# Fitting a nanobody to ribosomal protein S17

A protein surface that mixes greasy side chains, positive charges and exposed backbone poses a tricky chemical problem: a binder has to cover the hydrophobic parts without leaving the polar groups buried and unpaired. The site considered here, on bacterial 30S ribosomal protein S17, is such a surface, with valine, leucine, isoleucine and lysine spread over strands and neighboring loops.

Target sequence: MAAEIIVEKGIVLKAQEGRVVVGVKRMVRGSFGRITVRTTKLYADDSRRISSVGDTVVVRFTHPISSSKRWRLVEVVTKVGTAVGGAQNA

Starting nanobody (VHH): EVQLVESGGGLVQAGGSLRLSCAASGSDDEIIVQRWYRQAPGKQRELVASIDSDGNTNYVDSVKGRFTISRDNAENTLYLQMNSLKPEDTAVYYCWDQRDGPFFTDYWGQGTQVTVSS

Here is the predicted structure of the unmutated complex.
């Protein structure tokens, strides 16, 4: 069996200096059993600087022994706003 | 659901200026990123400028120093100040808006024509 990989797909909400904040939608059961949708923020390294705000990306969980939980950006699924590859609906 | 309405386009002589507006209505969802695109006849739609939720901006090289994107959060309006206009800037200009609501959703405006005469 391949090693277990924990990944999430979301949208880059902020990007600066090799670091990104990725928003992932979650369904959360609150008080009295109501279901709400929230945006969970994952803080990920993008040292290769391959993503921009608005891009759909995949991040992988890492758990360094000596530091807090962190995510690493591993793939840009959709680049938003490129001259030829951006949103072409209209 | 957000609706976007562009205005401010028109006919202007080369070297002139125009200010485009994009008024958003229909939602209080948080802004992720807002952009201006343009499409000249017979060409693909291209990015012109972007501004994120923190106010960080980016521009395509051909408009740097001439165009300024800005946002008025109180008026829920996105602007594009276009100075030193050239005939090459002639296009339909579209605003685009991405919001963080129940879903991540992007919206397009209808477009406003900018024509720069030589």
């Amino acid at each position: 069996m391949a090693a277990e990989i924990i990944v999430e797909k979301g949208i880059v909400l902020k990007a600066q200096e090799g670091r990104v904040v990725v928003g992932v939608k979650r369904m959360v059961r609150g008080s009295f059993g109501r279901i709400t949708v929230r945006t969970t923020k994952l803080y990920a390294d993008d040292s290769r600087r391959i993503s921009s705000v608005g891009d759909t990306v995949v991040v992988r969980f890492t758990h360094p022994i000596s530091s807090s939980k962190r995510w690493r950006l591993v793939e840009v699924v959709t680049k938003v706003g490129t001259a030829v590859g951006g949103a072409q609906n209209a | 659901e957000v609706q976007l309405v562009e205005s401010g386009g028109g006919l202007v002589q080369a070297g002139g200026s125009l200010r485009l507006s994009c008024a958003a209505s229909g939602s209080d969802d948080e802004i992720i990123v807002q952009r201006w695109y343009r499409q000249a006849p017979g060409k693909q739609r291209e990015l012109v400028a972007s501004i994120d939720s923190d106010g960080n901006t980016n521009y395509v090289d051909s408009v740097k120093g001439r165009f300024t994107i800005s946002r008025d959060n109180a008026e829920n309006t996105l602007y594009l100040q276009m100075n030193s206009l050239k005939p090459e800037d002639t296009a339909v200009y579209y605003c685009w808006d991405q919001r963080d609501g129940p879903f991540f959703t992007d919206y397009w405006g209808q477009g406003t024509q900018v024509t720069v005469s030589s």

All structures and binding outcomes described here come from computation, not measurement. Residues are numbered sequentially along each chain rather than by an antibody scheme, and they belong to the nanobody unless marked as the target's.

In the starting model, CDR1 lies against target L13, V53 and V80, and CDR2 meets target K14 and V53. CDR3 covers target I11, G23, K25, T39 and V80, while framework residues Y37 and W108 reach target G81 and N89, respectively. Each variant is compared with the reference, meaning the best design so far.

## 1. R35->F + D100->Q + P102->I + F103->E

R35 in CDR1 hydrogen-bonds to the backbone of target V53 and V80 and rests against the latter. In CDR3, D100 forms a salt bridge with target K25 and a hydrogen bond with target T39. P102 grazes target K25 and V37, and F103 grazes the same lysine.

The variant ranks far lower than the starting design, which remains the reference. No reliable binding pose emerges. Losing the polar contacts of R35 and D100 is a plausible cause, but the changes cannot be judged separately.

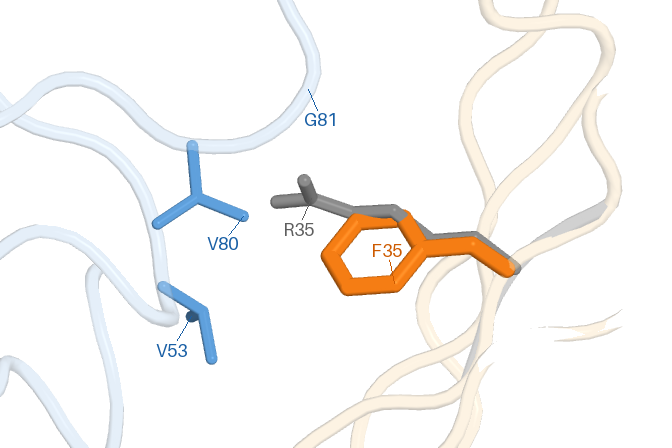
R35->F overlaid on the reference pose, with the old side chain gray, the new one orange and target V53, V80 and G81 blue. In every panel, a dashed line is a polar contact in that particular model; a bond that most other predictions lack is treated as absent in the text.

## 2. V33->L

V33 in CDR1 sits against target V53. Leucine keeps the hydrophobic character and adds a carbon.

This variant ranks higher and becomes the reference. L33 contacts both target V53 and V80, suggesting that its extra reach covers more of the hydrophobic patch. The gain comes even though R35 loses its hydrogen bond to the target V53 backbone and Y37 stops resting on target G81.

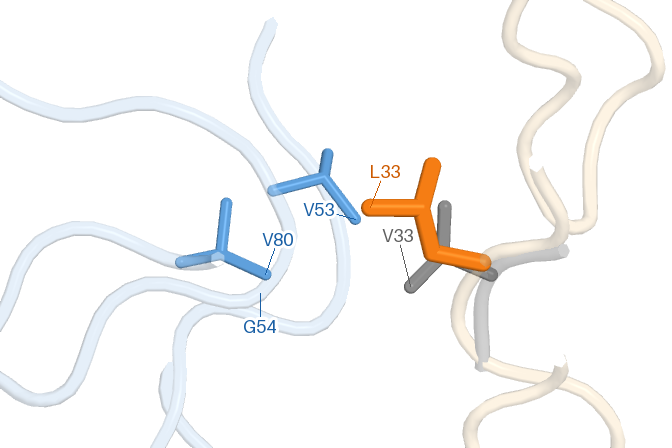
V33->L beside target V53, G54 and V80.

## 3. D54->W

D54 in CDR2 lies against target K14 and forms a salt bridge with it.

With tryptophan here, the design ranks far lower and cannot be placed on the target with confidence. A bulky neutral ring cannot replace the charge pairing, and it may also crowd the lysine.

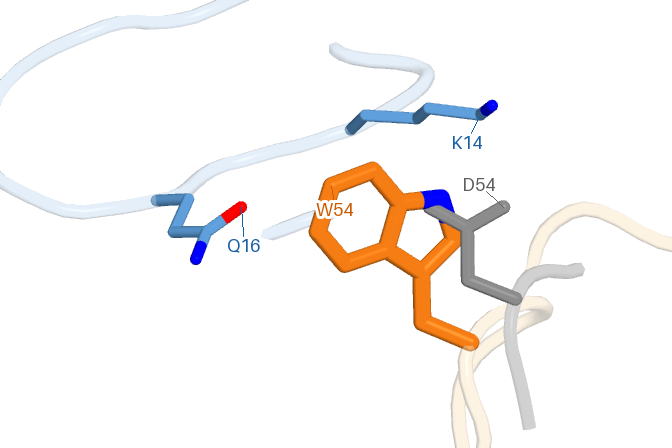
D54->W near target K14 and Q16.

## 4. D106->M

D106 in CDR3 has no consistent contact with the target. Methionine replaces its short, charged side chain with a longer, nonpolar one.

The result ranks far lower, with no dependable pose. Interface contacts do not explain the drop, though an effect on the shape of the loop is possible.

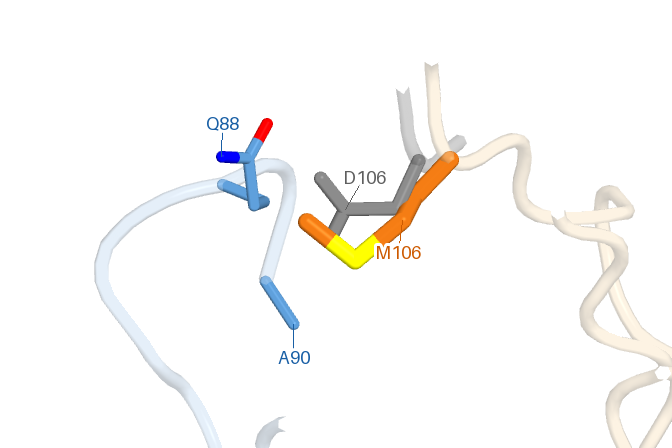
D106->M with target Q88 and A90.

## 5. W96->Y

W96, at the base of CDR3, presses against target V80. Tyrosine is also aromatic, but smaller.

The change ranks higher and joins L33 in the reference. Y96 keeps the contact with target V80. Elsewhere, Q98 now lies against target G54 and hydrogen-bonds to its backbone, and W108 settles onto target G81. The smaller ring may let these neighbors approach more closely.

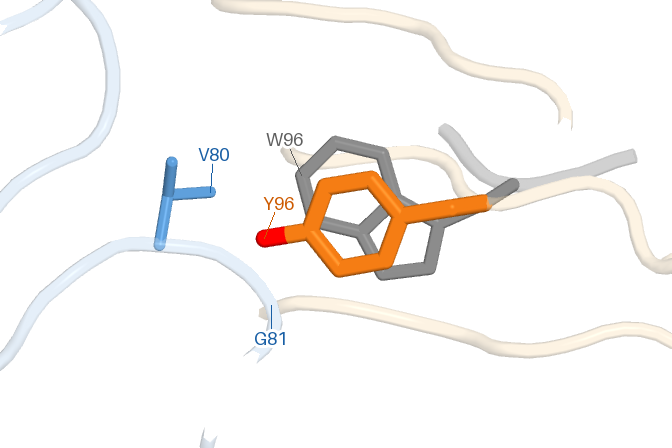
W96->Y beside target V80 and G81.

## 6. F104->I

F104 in CDR3 spreads over target I11, G23, K25 and T39.

Isoleucine ranks far lower, and the binding mode becomes uncertain. Because target G23 has no side chain, it probably leaves a shallow hollow that a flat ring fills better than a shorter, branched group. Hydrophobicity alone appears insufficient.

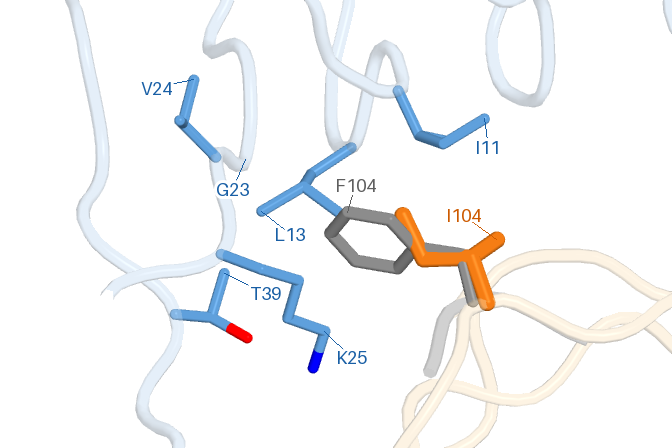
F104->I overlaid on the reference pose, among target I11, G23, K25 and T39.

## 7. G101->D

G101 in CDR3 hydrogen-bonds through its backbone to target K25. Aspartate adds a negative charge near that lysine.

The variant ranks far lower and yields no trustworthy pose. Glycine allows backbone angles that other residues resist, so a side chain may distort the turn that presents this hydrogen bond, outweighing any charge attraction.

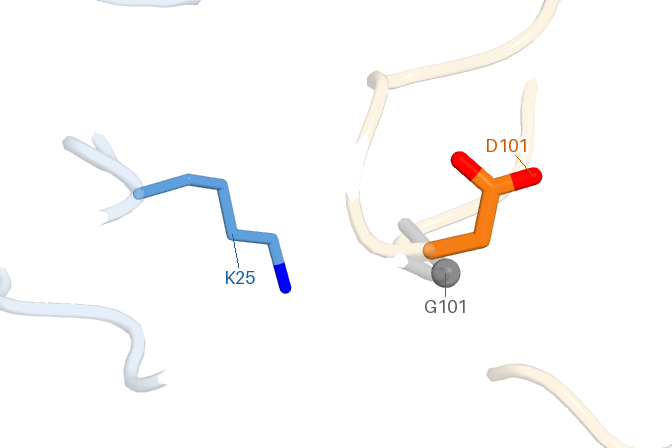
G101->D next to target K25.

## 8. D106->S

D106, still without a stable target contact, changes to a small, polar serine.

This design ranks about level with the reference, and the change is not kept. S106 only brushes target G86 and Q88. The negative charge seems dispensable, so the drop with methionine more likely reflects that residue's size or greasiness.

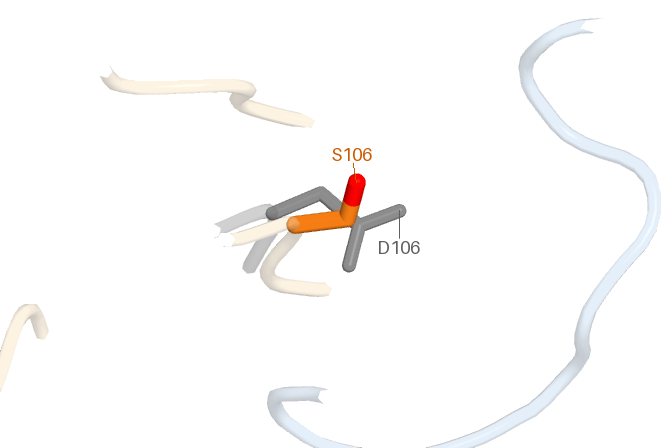
D106->S, with no target residue close enough to be drawn.

## 9. Q98->S

Q98 in CDR3 rests on target G54 and hydrogen-bonds to its backbone.

Shortened to serine, it gives a design that ranks far lower and lacks a well-defined pose. Serine can form hydrogen bonds too, but it probably cannot span the distance that glutamine does.

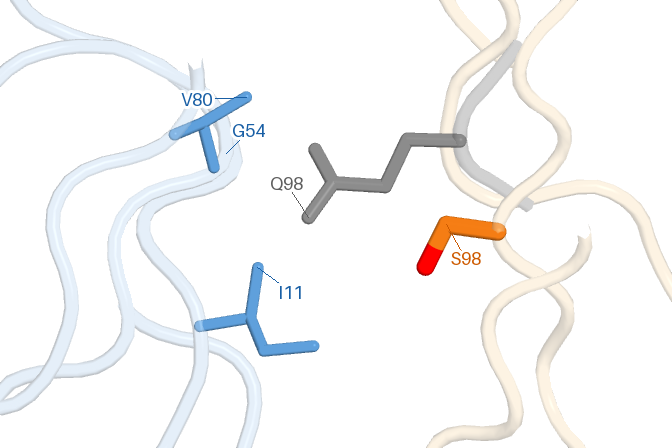
Q98->S with target I11, G54 and V80.

## 10. R35->W

In the current reference, R35 of CDR1 leans against target V80.

Tryptophan ranks far lower. W35 still contacts target V80, but W108 loses its contact with target G81. The rigid ring may disturb the surrounding fit, and it also removes arginine's charged tip. Preserving a local contact does not guarantee that the rest of the interface holds.

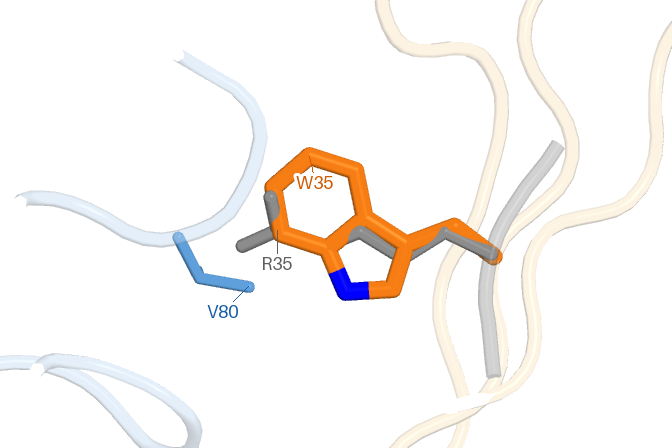
R35->W beside target V80.

## 11. L33->I + R35->Q + Y96->S + F104->G

L33, R35 and Y96 all contact target V80, and L33 also reaches target V53. F104 covers target I11, G23, K25 and T39.

Together these changes rank far lower, leaving no credible pose. Stripping aromatic rings from both hydrophobic patches is a likely reason, although the share of each change is unknown.

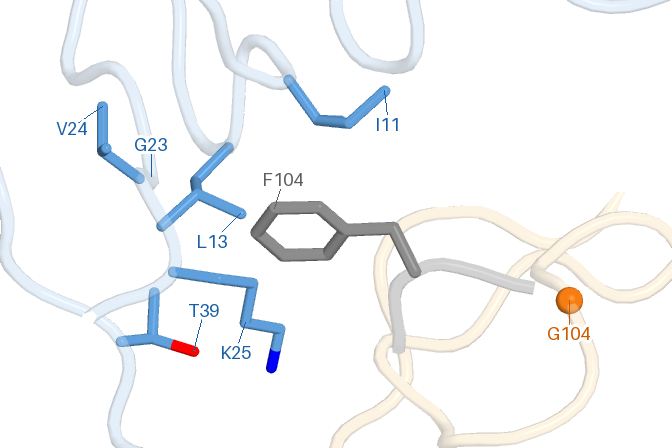
F104->G overlaid on the reference pose, with target I11, G23, K25 and T39.

## 12. Y96->N

Y96 in CDR3 lies against target V80. Asparagine is smaller, polar and not aromatic.

The variant ranks far lower, and its placement is unresolved. Since tyrosine outranks tryptophan, the preference seems to be for a medium-sized ring, with asparagine offering too little nonpolar surface to cover the valine.

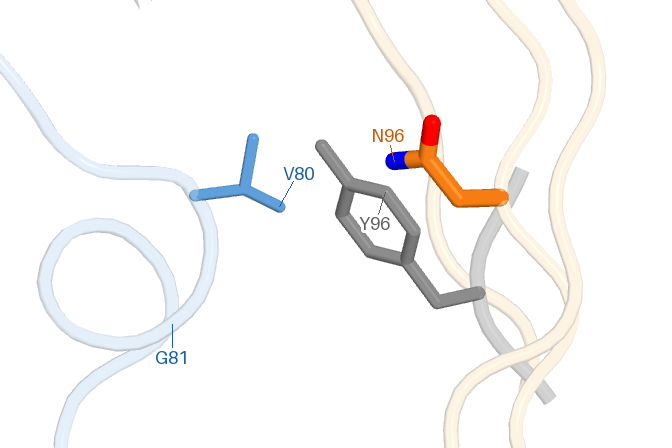
Y96->N near target V80 and G81.

## 13. L33->V + S53->N + Y96->K + D100->M

L33 contacts target V53 and V80, while S53 in CDR2 skims target L13 and K14. Y96 rests on target V80. D100 pairs with target K25, and both touches and hydrogen-bonds to target T39.

This combination ranks far lower, with no reliable pose. It undoes an earlier gain, puts a charge beside a valine and removes a salt bridge, any of which could contribute.

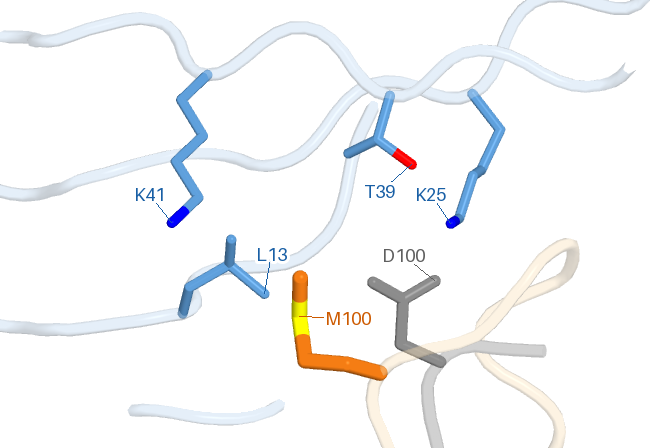
D100->M with target L13, K25, T39 and K41.

## 14. D52->F + Y96->W + D100->H + F103->E

D52 in CDR2 now makes only glancing contact with target V53, as F103 does with target K25. Y96 meets target V80, and D100 engages target K25 and T39.

The design ranks far lower and finds no convincing position on the target. The return to tryptophan and the loss of aspartate at 100 are reasonable suspects. A new acid at 103 does not rescue this combination.

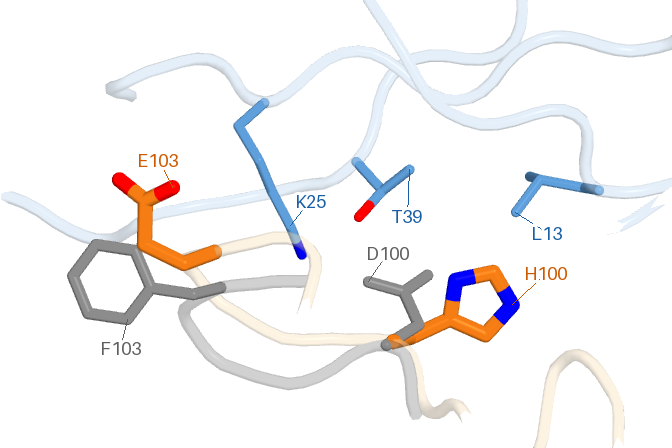
D100->H + F103->E overlaid on the reference pose, near target L13, K25 and T39.

## 15. I32->F + D100->Y + G101->S + F104->L

I32 in CDR1 nestles against target I11 and L13. D100, G101 and F104 converge on target K25, with D100 also holding target T39 and F104 covering target I11, G23 and T39.

The variant ranks far lower, and no pose can be trusted. The CDR3 changes may dismantle the arrangement around the lysine, but their effect is entangled with that of the CDR1 change.

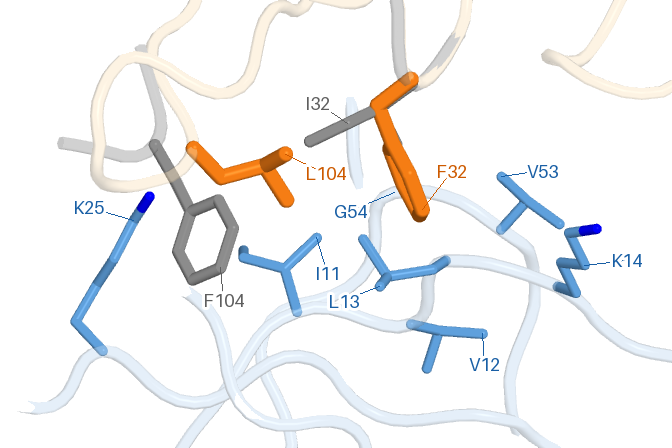
I32->F + F104->L overlaid on the reference pose, with target I11, L13, K25 and V53.

## 16. D54->Q + Q98->R + P102->L + F104->R

D54 forms the salt bridge to target K14, and Q98 bonds to the backbone of target G54. P102 lightly touches target K25 and V37, while F104 lies across target I11, G23, K25 and T39.

These changes rank far lower and leave the binding geometry undefined. Removing an acid and adding arginines probably suits a lysine-bearing surface poorly, and the loss of the F104 ring may add to the cost.

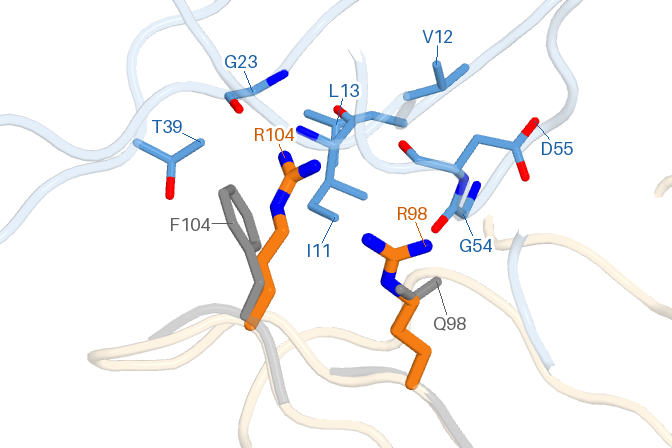
Q98->R + F104->R overlaid on the reference pose, with target I11, G23, T39 and G54.

## 17. I32->F

I32, the CDR1 residue against target I11 and L13, now changes to phenylalanine on its own.

The single change ranks far lower, without a dependable pose. Both residues are hydrophobic, so shape is the likelier issue: the ring may be too large for the space that isoleucine occupies.

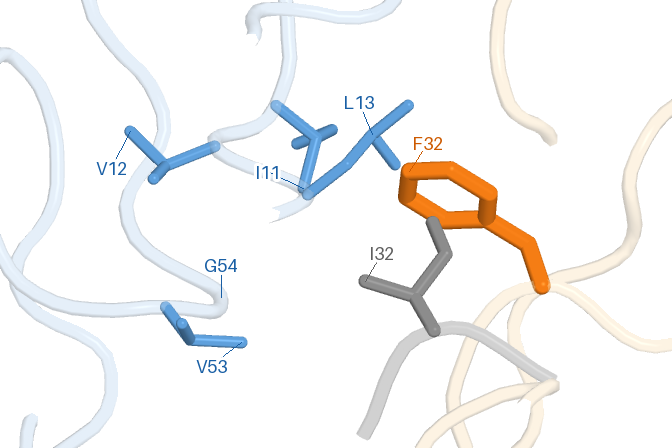
I32->F among target I11, L13, V53 and G54.

## 18. R35->I

R35 contacts target V80, and isoleucine offers that valine a purely hydrophobic partner.

This variant ranks far lower and cannot be positioned reliably. Taken with the tryptophan result, it suggests that position 35 relies on arginine's flexible length, its charged tip or both.

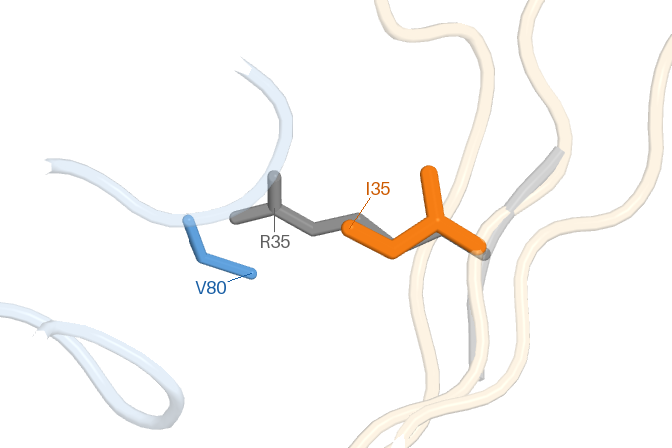
R35->I overlaid on the reference pose, beside target V80.

## 19. L33->T + P102->Y + D106->S + Y107->T

L33 in CDR1 contacts target V53 and V80. In CDR3, P102 just grazes target K25 and V37, and neither D106 nor Y107 has a lasting target contact.

The variant ranks higher and becomes the reference, with all its changes kept. The pose shifts: Y102 rests against target V37, and the nanobody's Y37 gains a hydrogen bond to the backbone of target V80. T33 only skims target V53, G54 and V80, while S106 and T107 make no steady contact.

The new tyrosine contact and the shifted fit may outweigh the looser contact at 33, but no single change can be credited. Only D106->S has been tried alone, and it is about neutral.

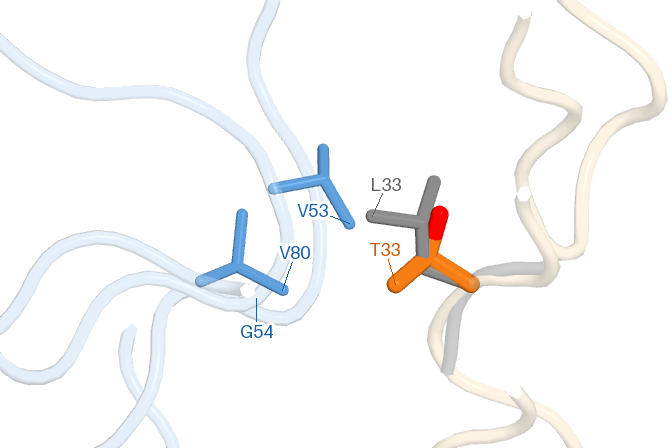
L33->T beside target V53, G54 and V80.

## The resulting design

Variant 19 is the best design overall. It ranks far higher than the start and has a confidently predicted interface, though whether it really binds is unknown. Relative to the start, it carries V33->T + W96->Y + P102->Y + D106->S + Y107->T.

Final sequence: EVQLVESGGGLVQAGGSLRLSCAASGSDDEIITQRWYRQAPGKQRELVASIDSDGNTNYVDSVKGRFTISRDNAENTLYLQMNSLKPEDTAVYYCYDQRDGYFFTSTWGQGTQVTVSS

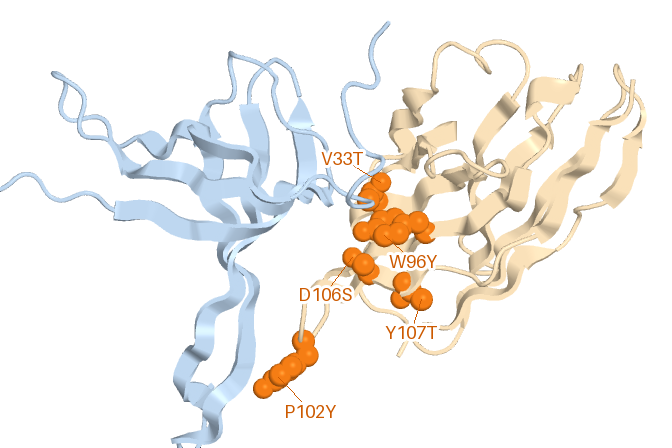
The whole final complex, with the target pale blue, the nanobody pale orange and the side chains that differ from the start as orange spheres.

## What this target wants from a binder

The predictions favor hydrophobic side chains matched closely in shape to their patches: phenylalanine at 104 over target I11, G23, K25 and T39, isoleucine at 32 against target L13, and tyrosine at 96 on target V80. Arginine is preferred at 35, where in the final model it both leans on target V80 and hydrogen-bonds to the target V53 backbone.

Around these, the predictions favor polar partners with suitable charge and reach. D54 pairs with target K14, Q98 reaches the target G54 backbone, and G101 offers its own backbone to target K25. D100 pairs with that same lysine, although it is only ever replaced alongside other changes.

There appears to be more freedom at 33, 102, 106 and 107. Leucine at 33 outranks valine, and serine at 106 is tolerated. Threonine at 33 and 107 and tyrosine at 102, against target V37, are supported only as part of a combination.

The predictions argue against large rings at 32, 35 or 54, isoleucine at 35 or 104, and a small polar residue at 96. They also disfavor shortening Q98, replacing G101 with aspartate, and placing methionine at 106, even though that position makes no steady contact with the target.